# Fitting a helical minibinder to HypC

The target was the hydrogenase maturation protein HypC from Actinomycetes. Its binding site posed a problem of mixed chemistry, with leucine and phenylalanine side chains lying among serines, threonines and a histidine across strands and loops. Covering nonpolar surface is generally favorable, but covering a polar group costs it contact with water, so a binder has to balance the two.

Target sequence: MCLGELAQVTEVGPSTAVVSSGDRIRTVSLLTLADRLTPGDWVLTHSGFALARLTPEEAREAAALRATSPTIPERPR

Starting minibinder, 77 residues: PSLEEVLAHLKQVGAGVEPHEADDHLEIAHGYLVRLARASSDPQAVKAVMREVLDFMRGLYPISDRITRMWEDFINQ

Here is the predicted structure of the unmutated complex.
Amino acid sequence: MCLGELAQVTEVGPSTAVVSSGDRIRTVSLLTLADRLTPGDWVLTHSGFALARLTPEEAREAAALRATSPTIPERPR
Amino acid sequence: PSLEEVLAHLKQVGAGVEPHEADDHLEIAHGYLVRLARASSDPQAVKAVMREVLDFMRGLYPISDRITRMWEDFINQ
């Protein structure tokens, strides 16, 4: 399991969240995540799981590491 | 959540992954379920859930021998 995929939370359910990365929208499990999520939050995902919630700074750093797929919205304020 | 809820959840999320992600999905789920079993007063009930998840996913996707053995090694301990 490498870096995981960076995605932004669009909806939050009791045990799942809907996330988007570029033109992809998908549902991921929150089972392996301790933190609560809010729409607009950034997460690292892998194979159907949300693995980590990122701060805005962490999301920017993760996006920089993934420069070949810059579909992430411009840096939050 | 109850073991019944964990089982239903993992089936739902596992059915929604991309086929090429199925091995990695199970690798992550294995880590969660092993930790759950080791913390449980009834590890055999958790292993029964693990068996059902593995069988469900193998019915949907070609799961590698590596992942299958990883799961069965723990289930059969």

All structures and binding outcomes here were computed predictions, and none was measured in an assay.

In the starting model, the binder's first helix presented H9, L10 and V13 to a patch formed by target S15, S29, L31 and F49. Its second helix laid E21, D24, H25 and I28 along target H46, S47, F49 and L51, while Y32 reached target L31 and T32.

Each trial made a substitution in the best design so far, called the reference, and was judged against it. Below, target residues are always labelled as such, and all others belong to the binder.

## The second helix and the target surface from H46 to F49

In trial 1, E21M seemed not to matter for predicted binding. Glutamate had rested against target S47, and methionine kept that contact while also reaching target H46. Trading a charge for extra nonpolar contact brought no evident gain, so the starting design remained the reference.

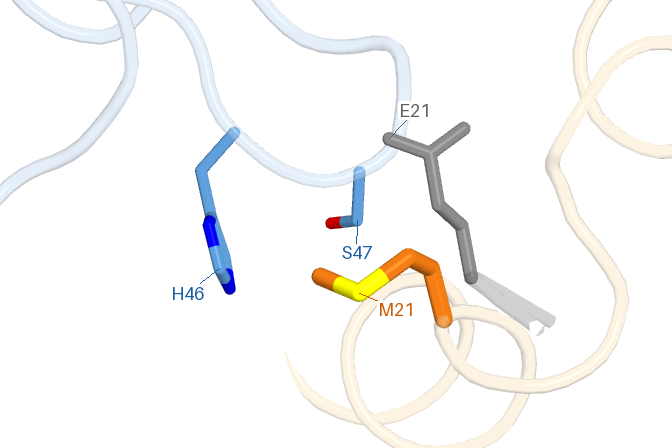
E21M beside target H46 and S47, with the old side chain in gray, the new one in orange and target residues in blue. These views use one predicted model apiece and draw its polar contacts as dashes; the text follows the consensus of the predictions, so the two can differ.

I28A, in trial 2, left the binder's predicted hold on the target far looser. Isoleucine had nestled against target H46, F49 and L51, whereas the alanine variant could not be placed on the target with confidence. There were thus no reliable new contacts to inspect, but a methyl group was probably too small to cover this largely nonpolar patch.

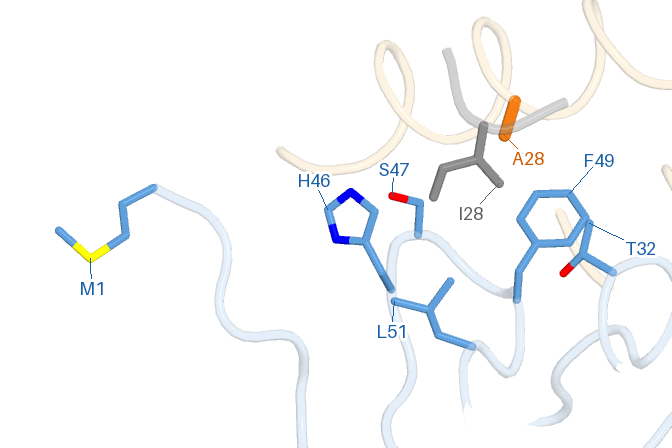
I28A with target M1, T32, H46, S47, F49 and L51.

Checked in silico in trial 3, H25E looked like a downgrade. Histidine had hydrogen-bonded to the backbone of target S47 and leaned on target F49. Glutamate kept the contact with the ring but lost the bond, and V13 shifted from target S29 to target F49. A carboxylate is costly to take out of water without a partner, which may have contributed.

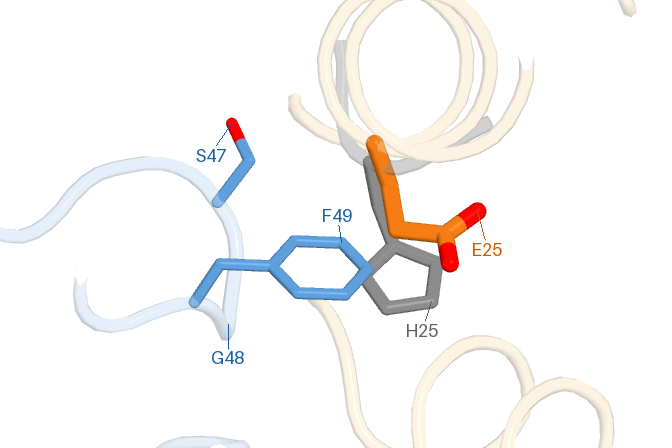
H25E with target S47, G48 and F49.

Trial 4 made D24E, which seemed to hurt predicted binding. Aspartate had both hydrogen-bonded to target H46 and fitted against it, while glutamate retained only the bond. Since the charge was unchanged, the extra methylene may have made for a poorer fit. Even a conservative substitution changes how far a functional group sits from the helix.

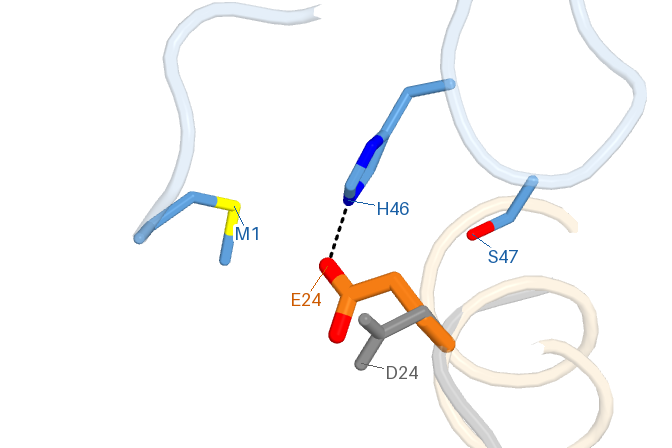
D24E with target M1, H46 and S47.

With H25Q in trial 5, the modelled hold was looser than the reference's. Like histidine, glutamine bonded to the backbone of target S47 and touched target F49, so the contacts did not explain the loss. One possibility is that a flat, rigid ring made the same interactions better than a flexible amide side chain could.

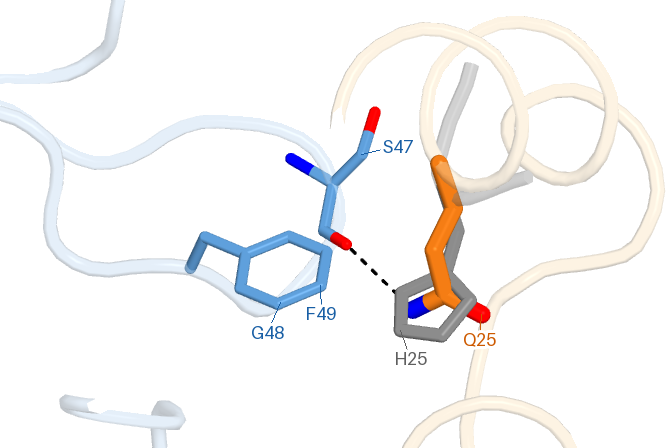
H25Q with target S47, G48 and F49.

E21Q, in trial 6, came out of the computation as a wash. Glutamine lay against target S47 as glutamate had, and H25 gained a backbone hydrogen bond to that serine. As with methionine, removing the charge at position 21 had no apparent cost, and the added bond did not amount to an advantage.

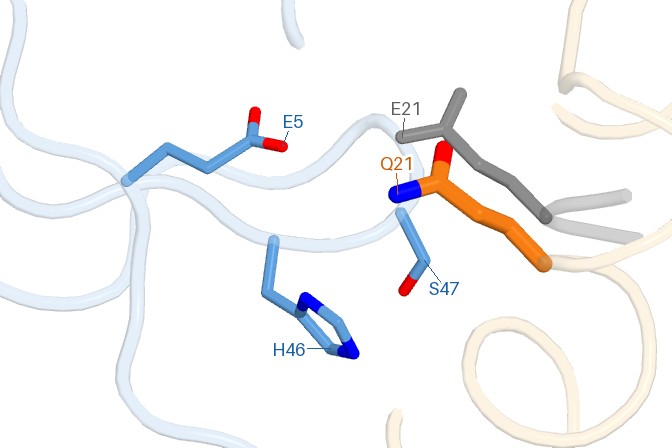
E21Q with target E5, H46 and S47.

In trial 7, H25R was predicted to hurt binding badly. Where histidine had engaged the backbone of target S47 and the ring of target F49, arginine gave no trustworthy arrangement of the complex. Its long, charged side chain may have been unable to fit a space suited to a compact ring.

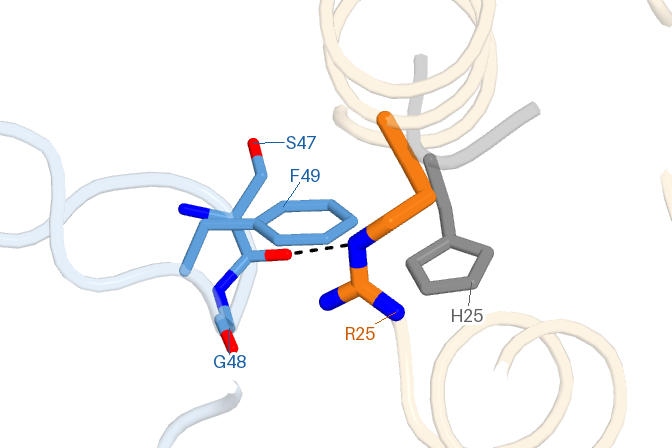
H25R with target S47, G48 and F49.

Trial 8, E21S, left the predicted hold as it was. Serine still touched target S47 despite being much shorter than glutamate. With methionine, glutamine and serine all tolerated, position 21 appeared to depend little on any one side-chain chemistry.

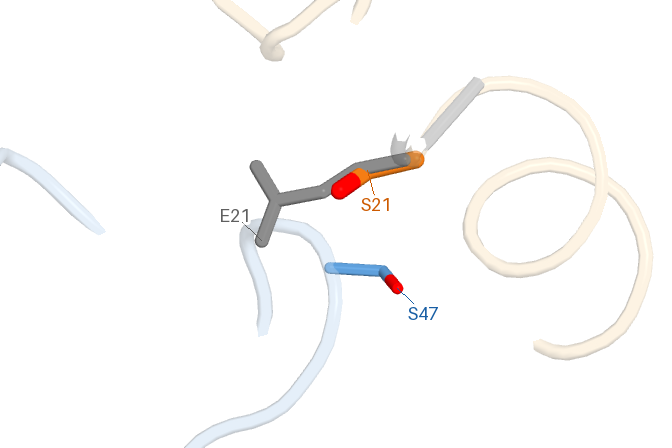
E21S with target S47.

Modelled in trial 9, H25V looked like a severe downgrade. Valine touched target S47 but gave up both the bond to its backbone and the contact with target F49, while V13 again moved from target S29 to target F49. Taken together, the substitutions at position 25 suggested that histidine combined hydrogen bonding and shape in a way none of the replacements matched. The starting design was still the reference.

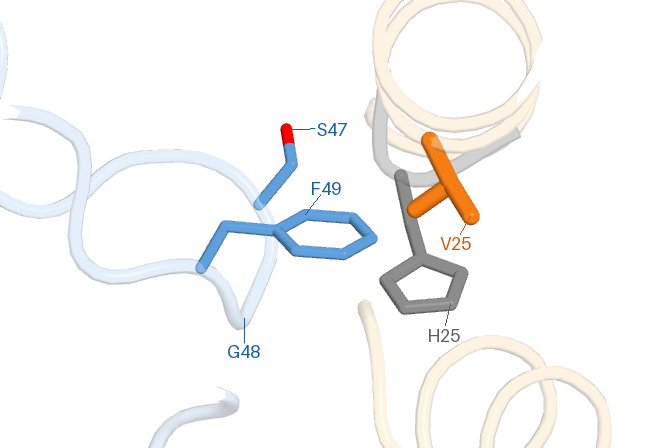
H25V with target S47, G48 and F49.

## Across both helices

In trial 10, V6I on the first helix seemed to help predicted binding. Neither valine nor isoleucine made a consistent contact with the target, so direct contacts offered no explanation. Isoleucine is a little larger and generally suits a helix better, so an effect on the binder's own structure was plausible. V6I was carried forward in the new reference.

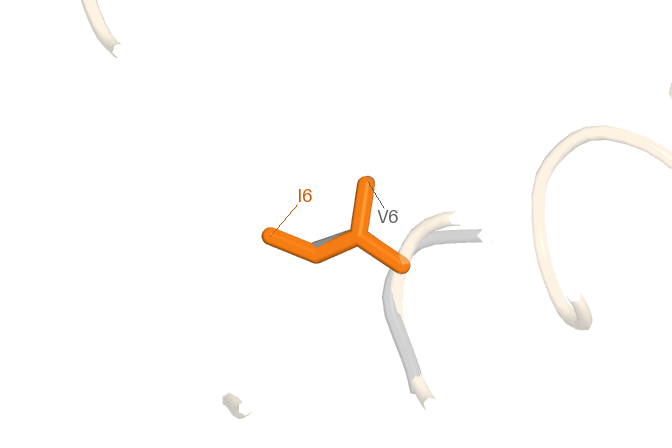
V6I, with no target residue close enough to be drawn.

E21W, in trial 11, loosened the computed hold. In the new reference, E21 formed a salt bridge with target R26 as well as touching target S47. Tryptophan lost the bridge and lay against target H46 and S47, while H25 gained a backbone hydrogen bond to target S47.

The lost charge pair could have mattered, as could the bulk of the indole. The smaller uncharged replacements had been tolerated in a reference without that bridge, so they could not separate these explanations.

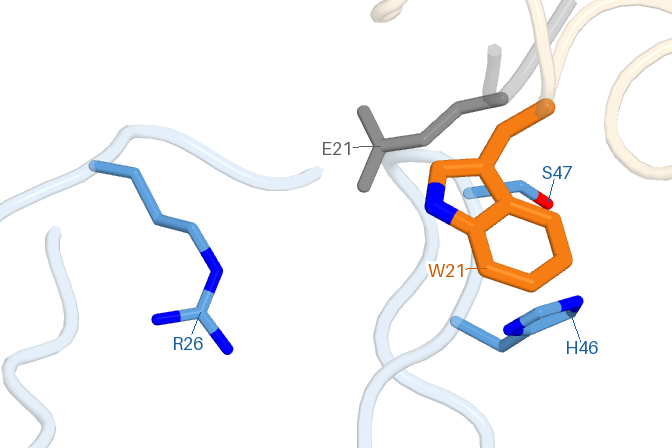
E21W with target R26, H46 and S47.

Trial 12 made L10G, which seemed to do great harm to predicted binding. Leucine had spanned target L31 and F49, and glycine made no lasting contact. The surrounding interface also rearranged: H9 lost its bond and packing with target S29, along with its packing against target S15, and met target T16 instead. V13 picked up target V28, and H25 settled against target S47.

These new contacts did not compensate. Leucine probably served as a nonpolar anchor, although glycine's tendency to destabilize helices may have added to the damage.

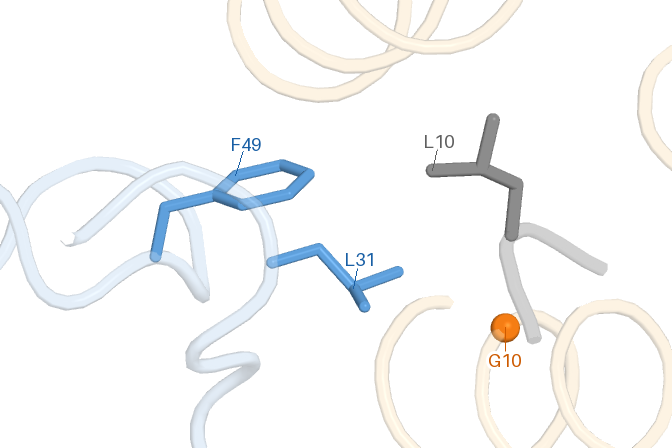
L10G with target L31 and F49.

Evaluated in silico in trial 13, D24Y was a step down. Tyrosine lay against target M1 and H46 but lacked aspartate's hydrogen bond to the histidine. Glutamate had kept that bond and also fared worse, so the position appeared to favor a hydrogen-bonding group on a short side chain.

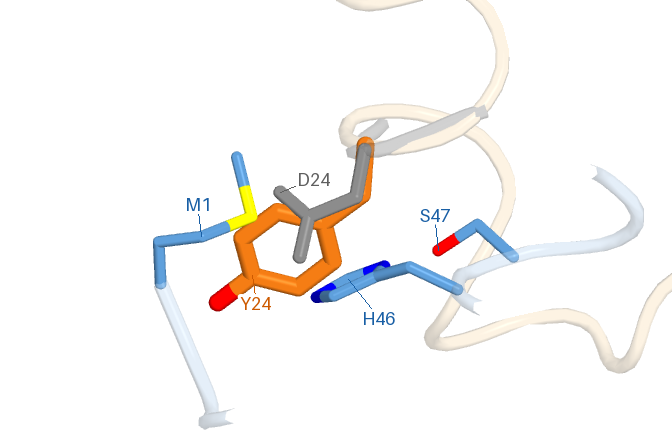
D24Y with target M1, H46 and S47.

## Around target S29 and L31 and the neighboring nonpolar patch

In trial 14, H9N appeared to help predicted binding. Histidine had hydrogen-bonded to target S15 and S29 while pressing against both serines and target L31. Asparagine kept those bonds and the leucine contact, gave up the packing against the serines, and added a bond to the backbone of target S15. Elsewhere, I6 now reached target L31, V13 met target V28 and H25 rested against target S47, while I28 lost touch with target L51.

The smaller amide may have matched the polar groups better and let the helix settle closer. H9N joined V6I in the reference.

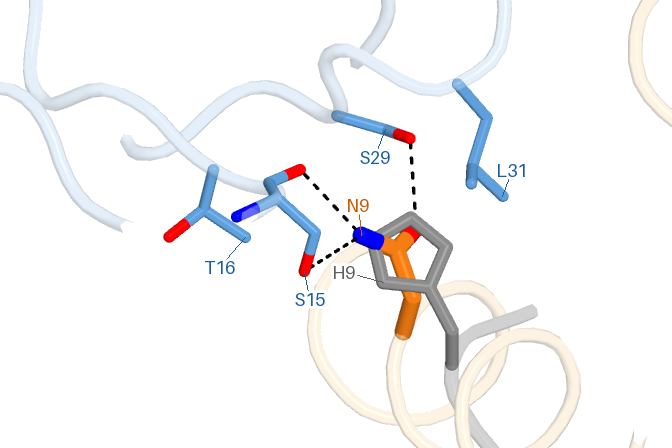
H9N with target S15, T16, S29 and L31.

V13A, in trial 15, left the predicted grip weaker. Valine had covered target V28, S29 and G48 in the reference, and alanine no longer reached target V28. A new contact between V17 and target S47 did not make up the difference. Valine's branched side chain probably filled space that alanine left open.

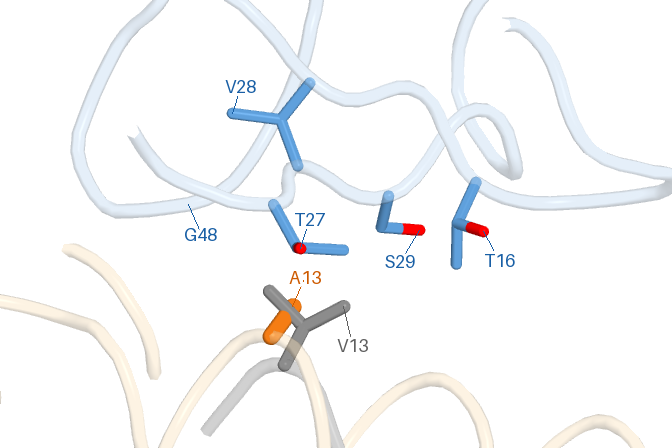
V13A with target T16, T27, V28, S29 and G48.

When Y32M was modelled in trial 16, it looked like an even trade. Methionine took over tyrosine's contacts with target L31 and T32, though H25 stopped packing against target S47. This spot on the second helix apparently needed neither the aromatic ring nor its hydroxyl. The reference kept tyrosine.

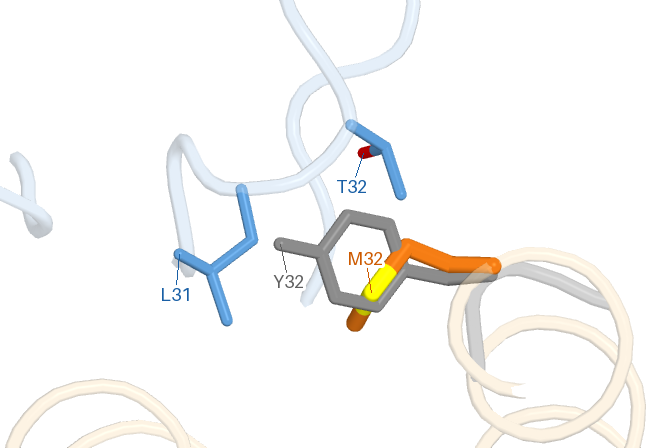
Y32M with target L31 and T32.

In trial 17, I6T seemed to make no real difference to predicted binding. Isoleucine had been resting on target L31, which threonine only grazed, and H25 again lost its packing against target S47. The contact from position 6 therefore appeared to contribute little, and the earlier gain from V6I remained unexplained. Isoleucine was retained.

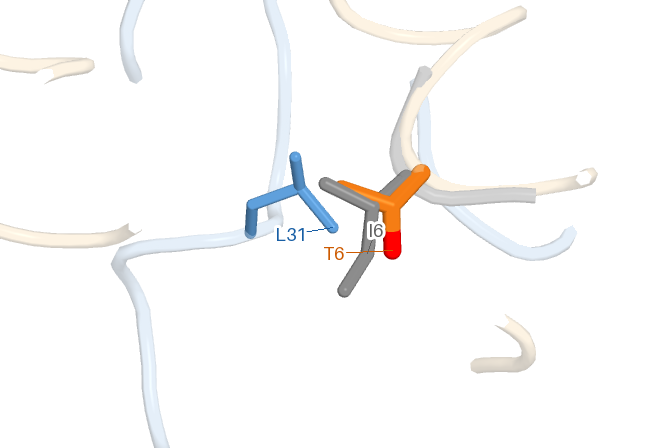
I6T with target L31.

I28L, in trial 18, left the computed hold about where it had been. Leucine met target H46 and F49 just as isoleucine did. Set beside the large loss with alanine, this suggested that nonpolar volume mattered more at position 28 than the placement of the branch. The reference was unchanged.

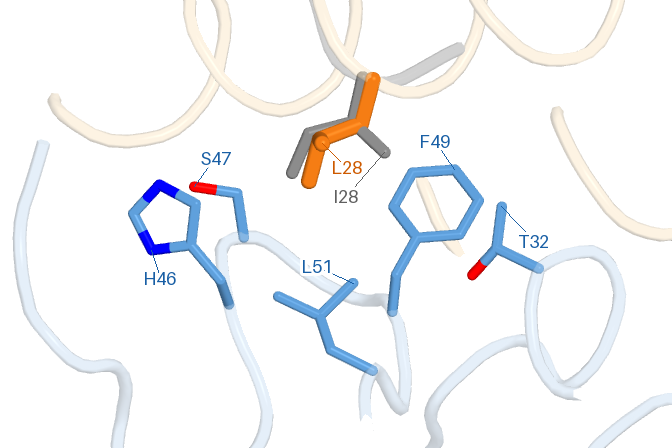
I28L with target T32, H46, S47, F49 and L51.

Checked computationally in trial 19, N9L looked like a downgrade. Leucine touched target S15, T16, S29 and L31 but could not form asparagine's hydrogen bonds to the serines, and I6 lost contact with target L31. Because leucine and asparagine are similar in size, the comparison pointed to polarity: leucine probably covered polar groups without giving them a partner.

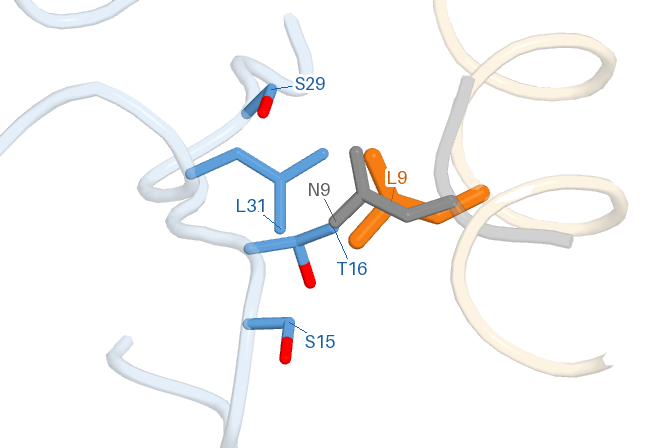
N9L with target S15, T16, S29 and L31.

## The whole interface

The best design overall carried V6I/H9N and was predicted to be a far better binder than the starting design.

Final sequence: PSLEEILANLKQVGAGVEPHEADDHLEIAHGYLVRLARASSDPQAVKAVMREVLDFMRGLYPISDRITRMWEDFINQ

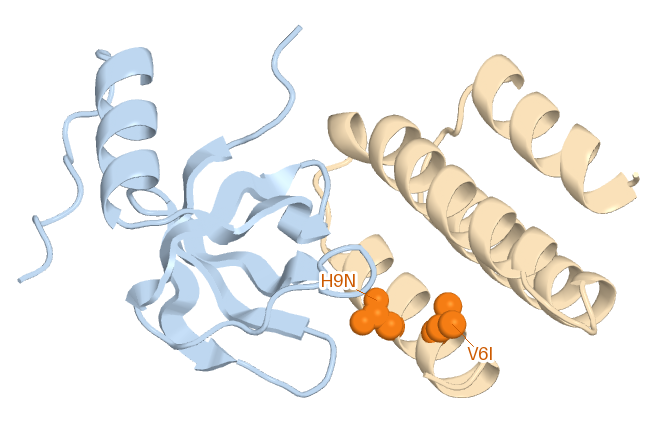
The whole final complex, with the target in pale blue, the binder in pale orange and the side chains changed by V6I/H9N as orange spheres.

For this target, the predictions favored nonpolar side chains large enough to cover the hydrophobic surface. These were leucine at position 10 against target L31 and F49, valine at 13 against target V28, S29 and G48, and isoleucine or leucine at 28 against target H46 and F49.

Alongside them, the predictions favored compact hydrogen-bonding residues: asparagine at 9 for target S15 and S29, aspartate at 24 for target H46, and histidine at 25 for the backbone of target S47, with its ring against target F49.

Other positions allowed more freedom. Tyrosine and methionine served about equally at 32. At 6, isoleucine improved on valine, although threonine later did about as well. Position 21 accepted methionine, glutamine and serine in the starting design, while in the final model its glutamate paired with target R26. Loop residue E18 likewise paired with target R24, but its contribution was never tested.

The predictions argued against stripping side-chain volume from positions 10, 13 and 28, lengthening the side chain at 24, replacing H25, placing tryptophan at 21, or setting a nonpolar residue such as leucine against the target's serines at position 9.